A minibinder against chloroplast ribosomal protein uS9c

A phenylalanine on a β-strand, flanked by aliphatic side chains and ringed by lysines and arginines, marked the binding site on small ribosomal subunit protein uS9c from Thalassiosira pseudonana.

Target sequence: MNTVFQKDKIGIGKRKRAVARVFLVPGTGTITINKVSGEKYLQYNTNYLNAIKAPLEKLNLTNQFDIVAIVRGGGLTGQTDSIKLGVARLLCKMEHENRLVLKPFGFLSRDARIKERKKYGLRKARKASQYSKR

Starting minibinder, 90 residues: EELTEEEEQLLQEIINGIIDLLEALFDEEDEELSDETLELINELMDLYVAIYRDRSHLKEYLEIMEKYAHEEDAPEAAKIIIKAFKKVAQ

Backbone model:
Amino acid sequence: MNTVFQKDKIGIGKRKRAVARVFLVPGTGTITINKVSGEKYLQYNTNYLNAIKAPLEKLNLTNQFDIVAIVRGGGLTGQTDSIKLGVARLLCKMEHENRLVLKPFGFLSRDARIKERKKYGLRKARKASQYSKR
Amino acid sequence: EELTEEEEQLLQEIINGIIDLLEALFDEEDEELSDETLELINELMDLYVAIYRDRSHLKEYLEIMEKYAHEEDAPEAAKIIIKAFKKVAQ
Repeated sequence: MNTVFQKDKIGIGKRKRAVARVFLVPGTGTITINKVSGEKYLQYNTNYLNAIKAPLEKLNLTNQFDIVAIVRGGGLTGQTDSIKLGVARLLCKMEHENRLVLKPFGFLSRDARIKERKKYGLRKARKASQYSKR
Repeated sequence: EELTEEEEQLLQEIINGIIDLLEALFDEEDEELSDETLELINELMDLYVAIYRDRSHLKEYLEIMEKYAHEEDAPEAAKIIIKAFKKVAQ
């Protein structure tokens, strides 16, 4: 393990009033939040569960790591977004090139202008994506 | 190979130790992790990965966790566990 450029293996995400600290361990794709299964914590809301997994899914790592998060503050939506941001930041700490994959999807920023730029680029995205038949 | 119940128990106890260190930091207003706490977390994560890949010393590791995992002082417990695990792995 190269520790020269890596001080910690913890991703931190803040969204509104929610703060999350997350880490990844080798595993099968499970989620643990505040020592409770992610399914139970998020009230079995698949939208929240999928949002947390999305950074890993873009990197094809979902089934290789378990997500462990500790979160405080805010409501479930803010907590979910904070965990997602923390996971994305952690993935960039683990492998800097992951930033190239994650940044275009807005996983590393709260900036709504990135989403507006996707709207601006919709002419290209609709033509370039085989699965974007809406 | 699939993880046994004892292997899952050991790995979960290491995760719980990391969680305990991170929860102690939520009681601080400063979001910065101390260098000592970060090093303990990094060492516990390295142990998790090593044990996930090589479980030949499972019984010794479980005995160490049973003895020390419930220490009230999470940083002290982590230091003792890490030192003991490293001696077993030698």

In the starting model, binder helices 1 and 2 lay across target F23, and the loop between them reached target K14, R21 and R72. Every structure here was predicted, and every verdict on binding was computed from those structures rather than measured. Each candidate was made from the incumbent, the best design so far, and its mutations were carried forward only if it took that place.

1. L22→V/E43→G. Binder L22, in helix 1, rested against target I10, F23 and I70, while E43 in helix 2 had no stable partner. Predicted affinity fell. V22 kept target I70 and reached R21 but lost I10 and F23, and the salt bridge from binder D27 to target R72 disappeared. Valine was probably too short for the hydrophobic patch, although glycine may also have loosened helix 2.

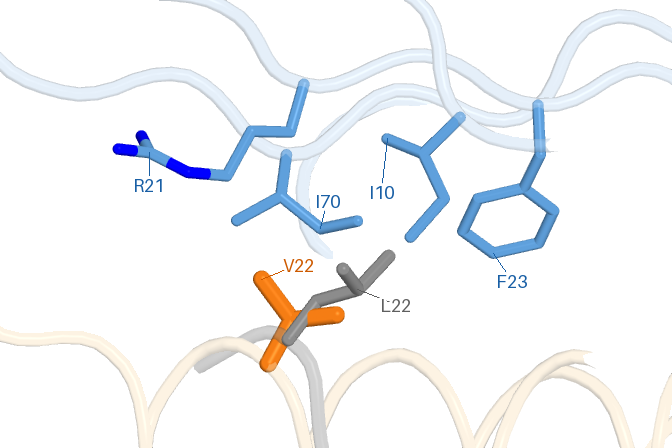
L22→V beside target I10, R21, F23 and I70, with the old side chain gray, the new one orange and target residues blue. Each close-up shows one of several predicted models, with close polar atoms joined by dashes; some don't hold up in repeat predictions, and the text doesn't count them.

2. I41→F/R53→Y. In helix 2, I41 only grazed target I10, and R53 made no lasting contact. The modelled interface improved, and this candidate became the incumbent. F41 lay against target K9, I10 and F23, while Y53 met target P26. Both rings plausibly covered surface that had been left open, but their contributions were not separated here.

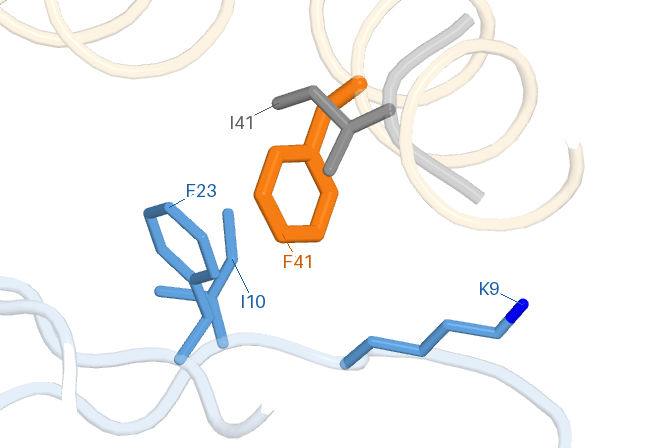
I41→F with target K9, I10 and F23.

3. F26→W/T37→N/M45→I. The binder's loop residue F26 touched target R21, I70 and R72. In helix 2, T37 had no regular partner and M45 touched target K9, F23 and V25. The combination was predicted to be beneficial and was carried forward. W26 lay on target I10, I12 and R21, I45 kept target K9 and F23, and N37 stayed unengaged. Binder L38 also reached target D8, and binder N42 gained hydrogen bonds to the backbone of target K7 and K9. Either the broader indole ring or a better seating of helix 2 could have accounted for the gain.

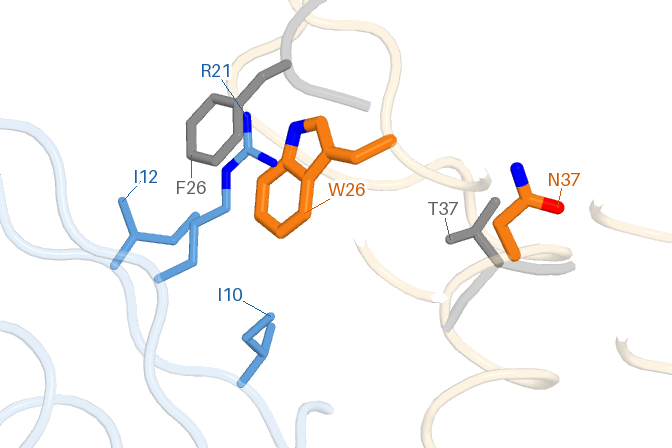
F26→W/T37→N with target I10, I12 and R21, the old binder laid onto the new pose.

4. D20→S/E39→Q/Y53→N. D20 in helix 1 formed a salt bridge with target K35, Y53 touched target P26, and E39 in helix 2 had no steady partner. Predicted affinity dropped sharply. S20 merely brushed the lysine, and neither Q39 nor N53 engaged the target. Binder E23 paired with target K35 instead, but this apparently could not offset losing the aspartate, the ring or both.

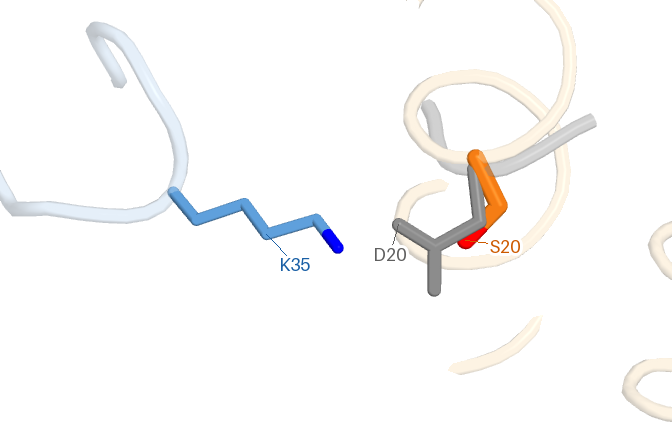
D20→S beside target K35.

5. L22→M/E31→R/N42→L. L22 sat on target I10 and F23, loop residue E31 paired with target K14, and N42 hydrogen-bonded to the backbone of target K7 and K9. The modelled interface deteriorated badly. M22 kept the hydrophobic contacts and added target I70, R31 exchanged the salt bridge for a backbone hydrogen bond with target R21, and L42 only leaned on target K9. The polar losses were the likelier cause, since arginine repels lysine and a leucine side chain cannot form hydrogen bonds.

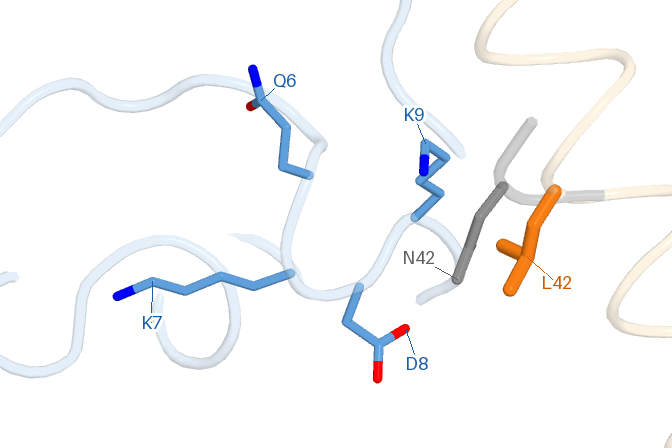
N42→L with target Q6, K7, D8 and K9.

6. A77→Q. Binder A77 lay in helix 4, with no consistent contact with the target. By the model, this candidate was much less likely to bind. Q77 found no partner either, so the contacts did not explain the result. One possibility was that the larger side chain disturbed the binder's own fold.

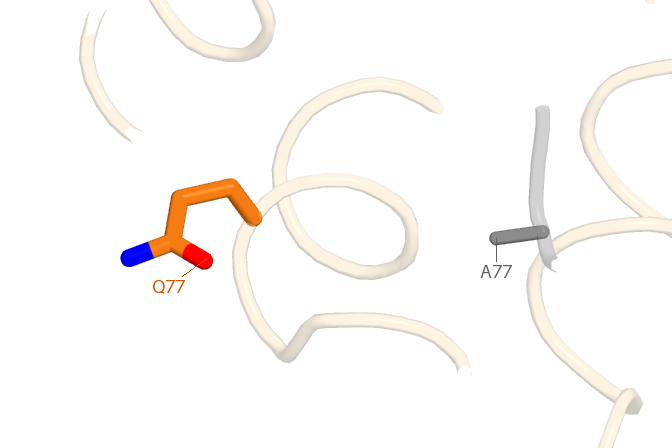
A77→Q, the old binder laid onto the new pose, with no target residue near enough to draw.

7. F41→M. The ring of binder F41 rested on target K9, I10 and F23. Its replacement was predicted to be strongly deleterious. M41 held none of these contacts, and small gains at binder E23 and E31 did not compensate. This single mutation suggested that hydrophobicity alone was insufficient here, and that the patch suited a broad, rigid ring better than a flexible chain.

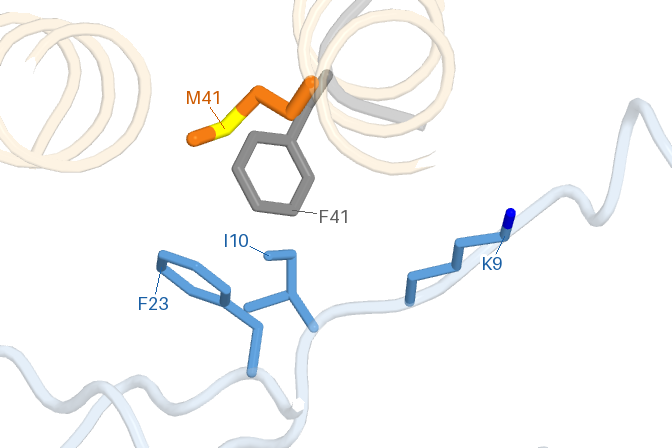
F41→M with target K9, I10 and F23.

8. E28→D/E31→Q. In the binder's loop, E28 had no fixed partner and E31 formed the salt bridge with target K14. The pair was predicted to weaken binding. D28 remained free, while Q31 made a backbone hydrogen bond with target R21 in place of the bridge. Glutamine has nearly the shape of glutamate, so the missing charge was a reasonable suspect.

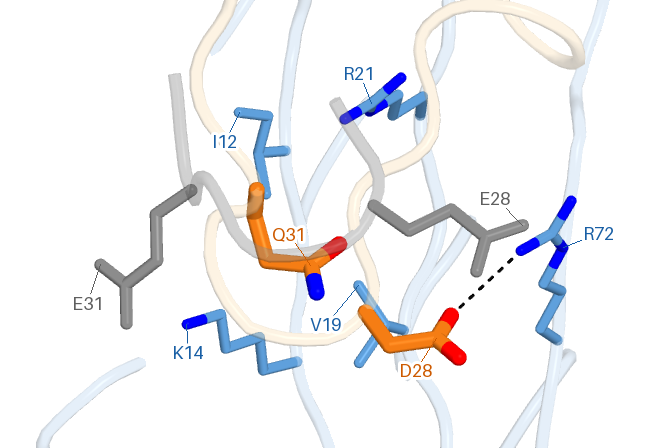
E28→D/E31→Q with target I12, K14, V19, R21 and R72.

9. I19→D. Binder I19, in helix 1, nestled among target F23, K35, V68 and I70. Predicted affinity fell steeply, and the model could no longer place the binder reliably. Burying a carboxylate among mostly nonpolar side chains is costly because it must shed its water, and that cost probably undid the interface.

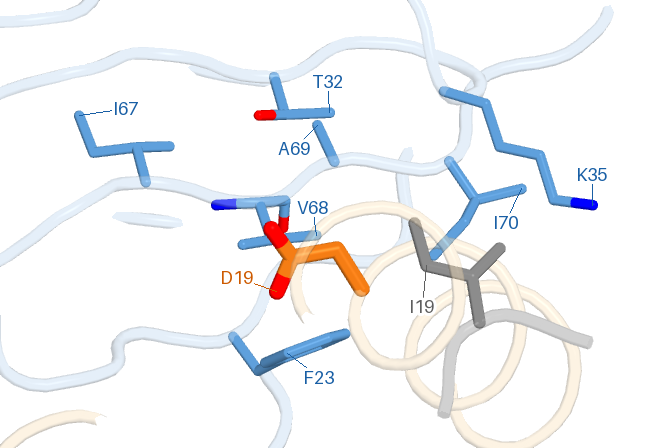
I19→D laid onto the earlier design's pose, near target F23, K35, V68 and I70.

10. E28→T/E31→H. Binder E28 was unengaged, and E31 paired with target K14. These mutations were predicted to weaken binding greatly. T28 found no partner, H31 lay against target K14 and V19, and binder W26 gained target V71. As with arginine and glutamine at position 31, other contacts seemed a poor substitute for the salt bridge, though this position was never mutated alone.

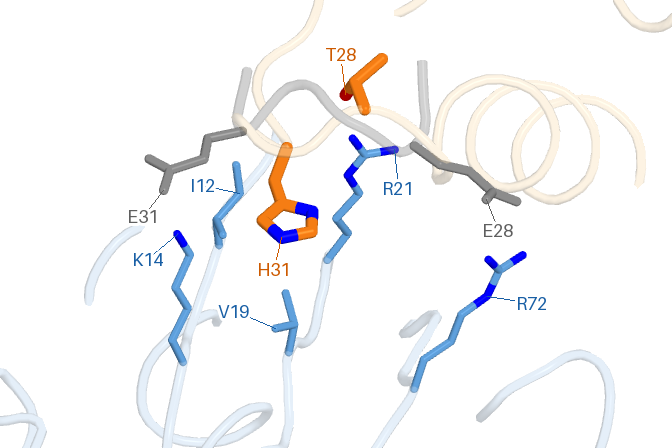
E28→T/E31→H with target I12, K14, V19, R21 and R72.

11. D46→E/Y52→A/Y53→K. Along helix 2, D46 formed a salt bridge with target K9, Y52 covered target P26 and G27, and Y53 touched the same proline. The modelled interface became much worse. E46 hydrogen-bonded to target Q6 instead, A52 and K53 lost touch with the target, and binder F41 slipped off target K9. Aromatic rings pack well on proline, so removing them may have mattered alongside the broken bridge.

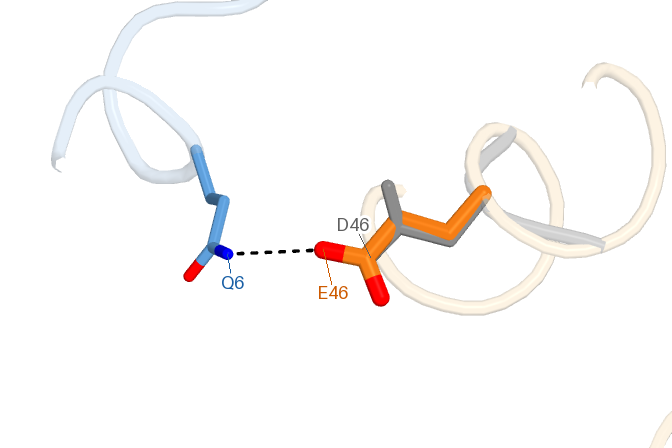
D46→E with target Q6, the old binder laid onto the new pose.

12. I19→W/E23→F. In helix 1, I19 contacted target F23, K35, V68 and I70, while E23 touched target I70 and paired with R72. The model made this candidate far less likely to bind. The binder shifted, with W19 leaving target F23 and extending to T32 and N34, and the binder's new F23 lying on target N34 and I70. The added bulk may have forced helix 1 out of position, and the salt bridge was lost as well.

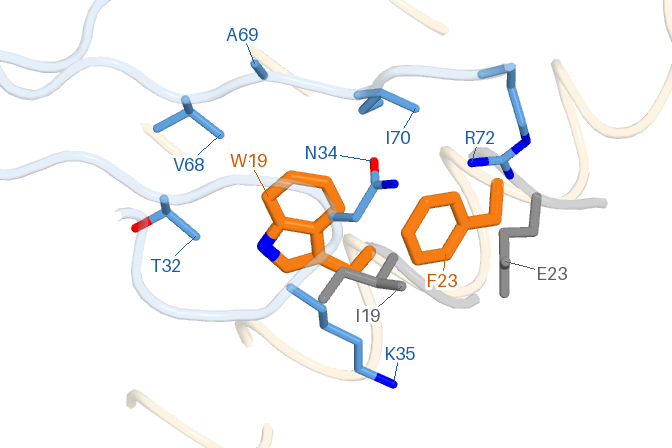
I19→W/E23→F with target T32, N34, K35, V68, I70 and R72, the old binder laid onto the new pose.

13. F41→L. Binder F41 spanned target K9, I10 and F23. A large fall in predicted affinity followed. Like methionine, leucine kept no steady hold on the target. It suits a helix and is hydrophobic, but it presumably lacked the reach and flat face of the phenyl ring.

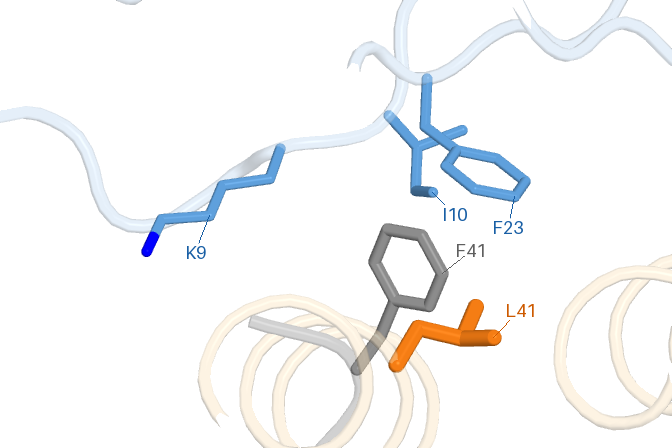
F41→L with target K9, I10 and F23.

14. Y52→A/Y53→D. Both binder tyrosines leaned on target P26, and Y52 also on target G27. The change was predicted to be highly deleterious. Neither new residue engaged the target, and binder F41 again lost target K9. Because binder D46 was unchanged this time, the result pointed more directly to the tyrosines as an anchor for helix 2, without showing which mattered more.

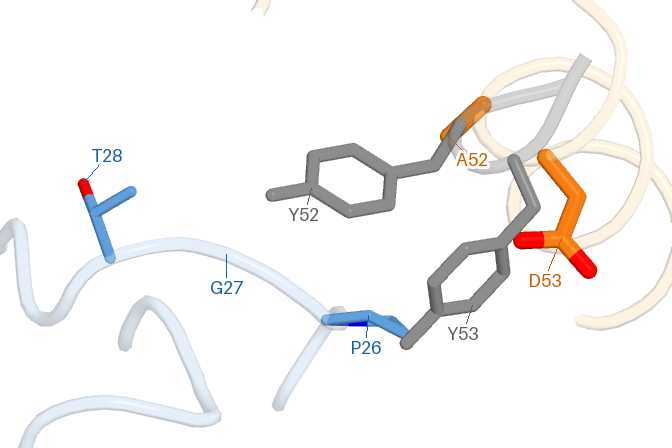
Y52→A/Y53→D with target P26, G27 and T28.

15. L22→F/E39→L/F41→H. Binder L22 and F41 shared target I10 and F23, F41 also touched target K9, and E39 was free. Binding was predicted to weaken markedly. F22 added target I70 and L39 made no contact, while H41 retained only target I10. The smaller, more polar imidazole probably covered the patch poorly, although the other mutations may have contributed.

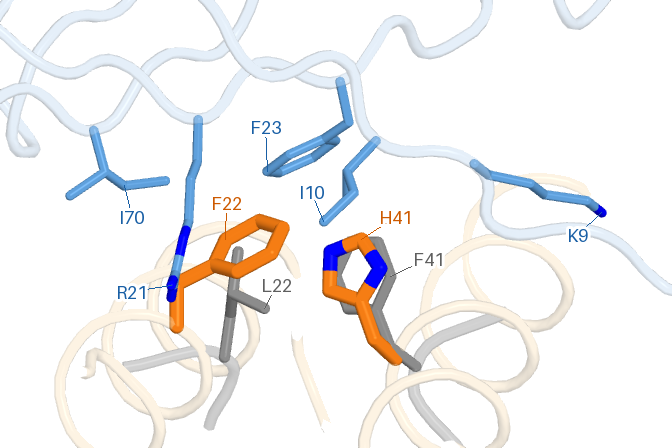
L22→F/F41→H with target K9, I10, R21, F23 and I70.

16. I18→P/D20→T/L22→A. In helix 1, I18 touched target F23, D20 paired with target K35, and L22 touched target I10 and F23. The modelled interface deteriorated severely, leaving no trustworthy arrangement of the complex. Proline tends to break helices, threonine removed a charge and alanine removed nonpolar bulk, so any of them could have been responsible.

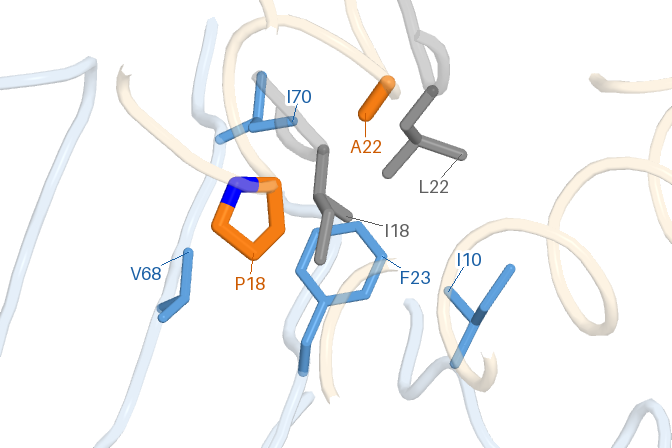
I18→P/L22→A with target I10, F23, V68 and I70.

17. D30→E. The binder's loop residue D30 had no persistent contact with the target. Predicted affinity rose, and this candidate became the incumbent. E30 had no steady partner either, but binder E23 gained a salt bridge with target R21. The benefit was therefore probably indirect, perhaps through a small adjustment of the loop that preserved its negative charge.

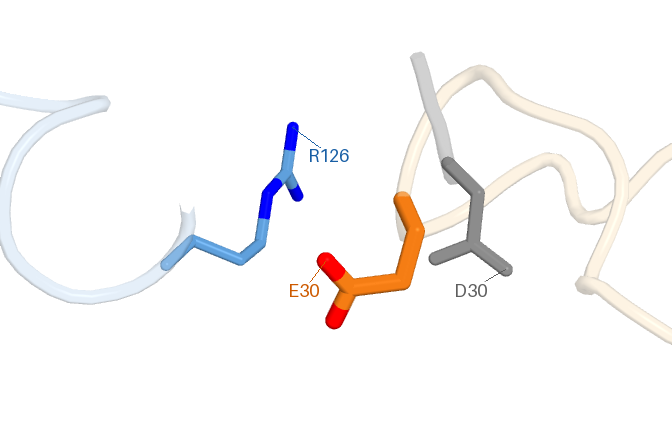
D30→E with target R126, the old binder laid onto the new pose.

18. I19→Y/D20→R/F41→L. I19 sat among target F23, K35, V68 and I70, D20 paired with that lysine, and F41 covered target K9, I10 and F23. By the model, binding became far less likely. In a shifted pose, Y19 hydrogen-bonded to the backbone of target K35 and A69 but left target F23. R20 had no partner, and L41 touched only target I10. The new hydrogen bonds apparently could not repay the lost packing and charge pairing.

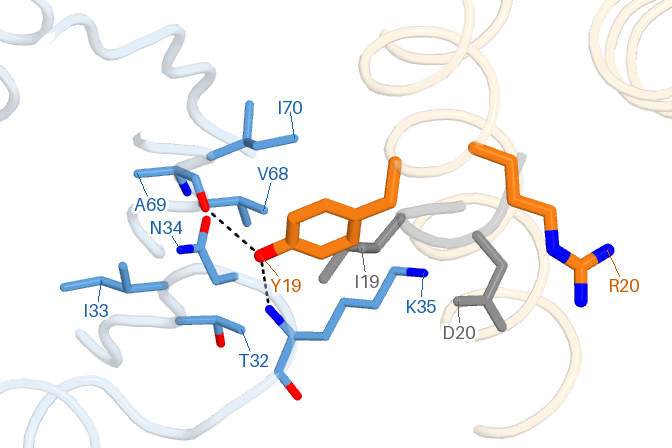
I19→Y/D20→R with target N34, K35, V68, A69 and I70.

19. N16→Q/F41→L/E43→G. N16 in helix 1 rested on target K35, F41 lay on target K9, I10 and F23, and E43 was unengaged. Predicted affinity fell a long way. Q16 only skimmed target K35, L41 kept just target I10, and G43 made no contact. The binder moved, and its E23 lost the bridges to target R21 and R72. F41→L had been deleterious alone in candidate 13, which made it the leading suspect.

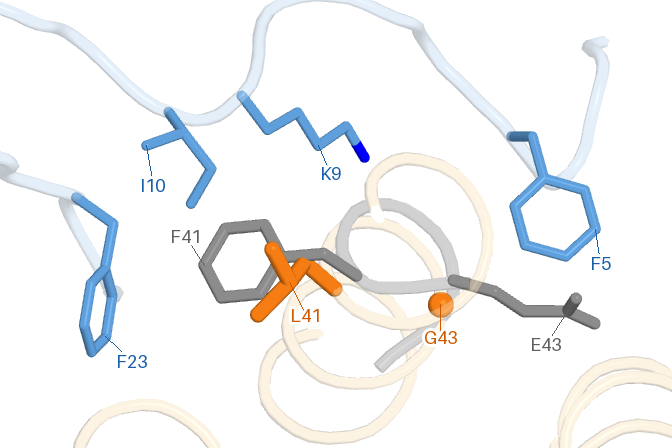
F41→L/E43→G with target F5, K9, I10 and F23.

The best design overall was candidate 17, which carried F26→W/D30→E/T37→N/I41→F/M45→I/R53→Y and was predicted to bind far better than the starting minibinder, with a confidently modelled interface.

Final sequence: EELTEEEEQLLQEIINGIIDLLEALWDEEEEELSDENLELFNELIDLYVAIYYDRSHLKEYLEIMEKYAHEEDAPEAAKIIIKAFKKVAQ

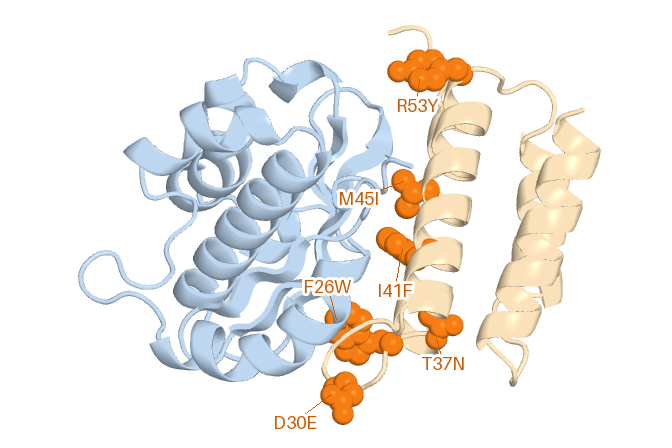
The whole final complex, with the target pale blue, the binder pale orange and side chains that differ from the start as orange spheres.

The predictions favored a closely fitted hydrophobic center over target I10, F23, V68 and I70, supplied by binder I15, I18, I19, L22, F41 and I45. The clearest preference was for phenylalanine at 41, where methionine and leucine each fell short as single mutations. Isoleucine at 19 and leucine at 22 were never bettered, though most alternatives came with other changes. At the edges, the favored designs placed aromatic rings, with binder W26 on target I12 and R21, and binder Y48, Y52 and Y53 around target P26.

Around this center, the predictions favored acidic side chains facing the target's basic rim: binder D20 with target K35, E23 with target R21 and R72, E31 with target K14, and D46 with target K9. An asparagine at binder position 42 added hydrogen bonds to the target's backbone. These polar preferences rested mostly on combined mutations and were less certain. The changes to avoid, by the model, were charge or large rings at binder position 19, smaller side chains at 22 or 41, proline in helix 1, removal of the tyrosines at 52 and 53, loss of the paired acids and, even away from the interface, glutamine at 77.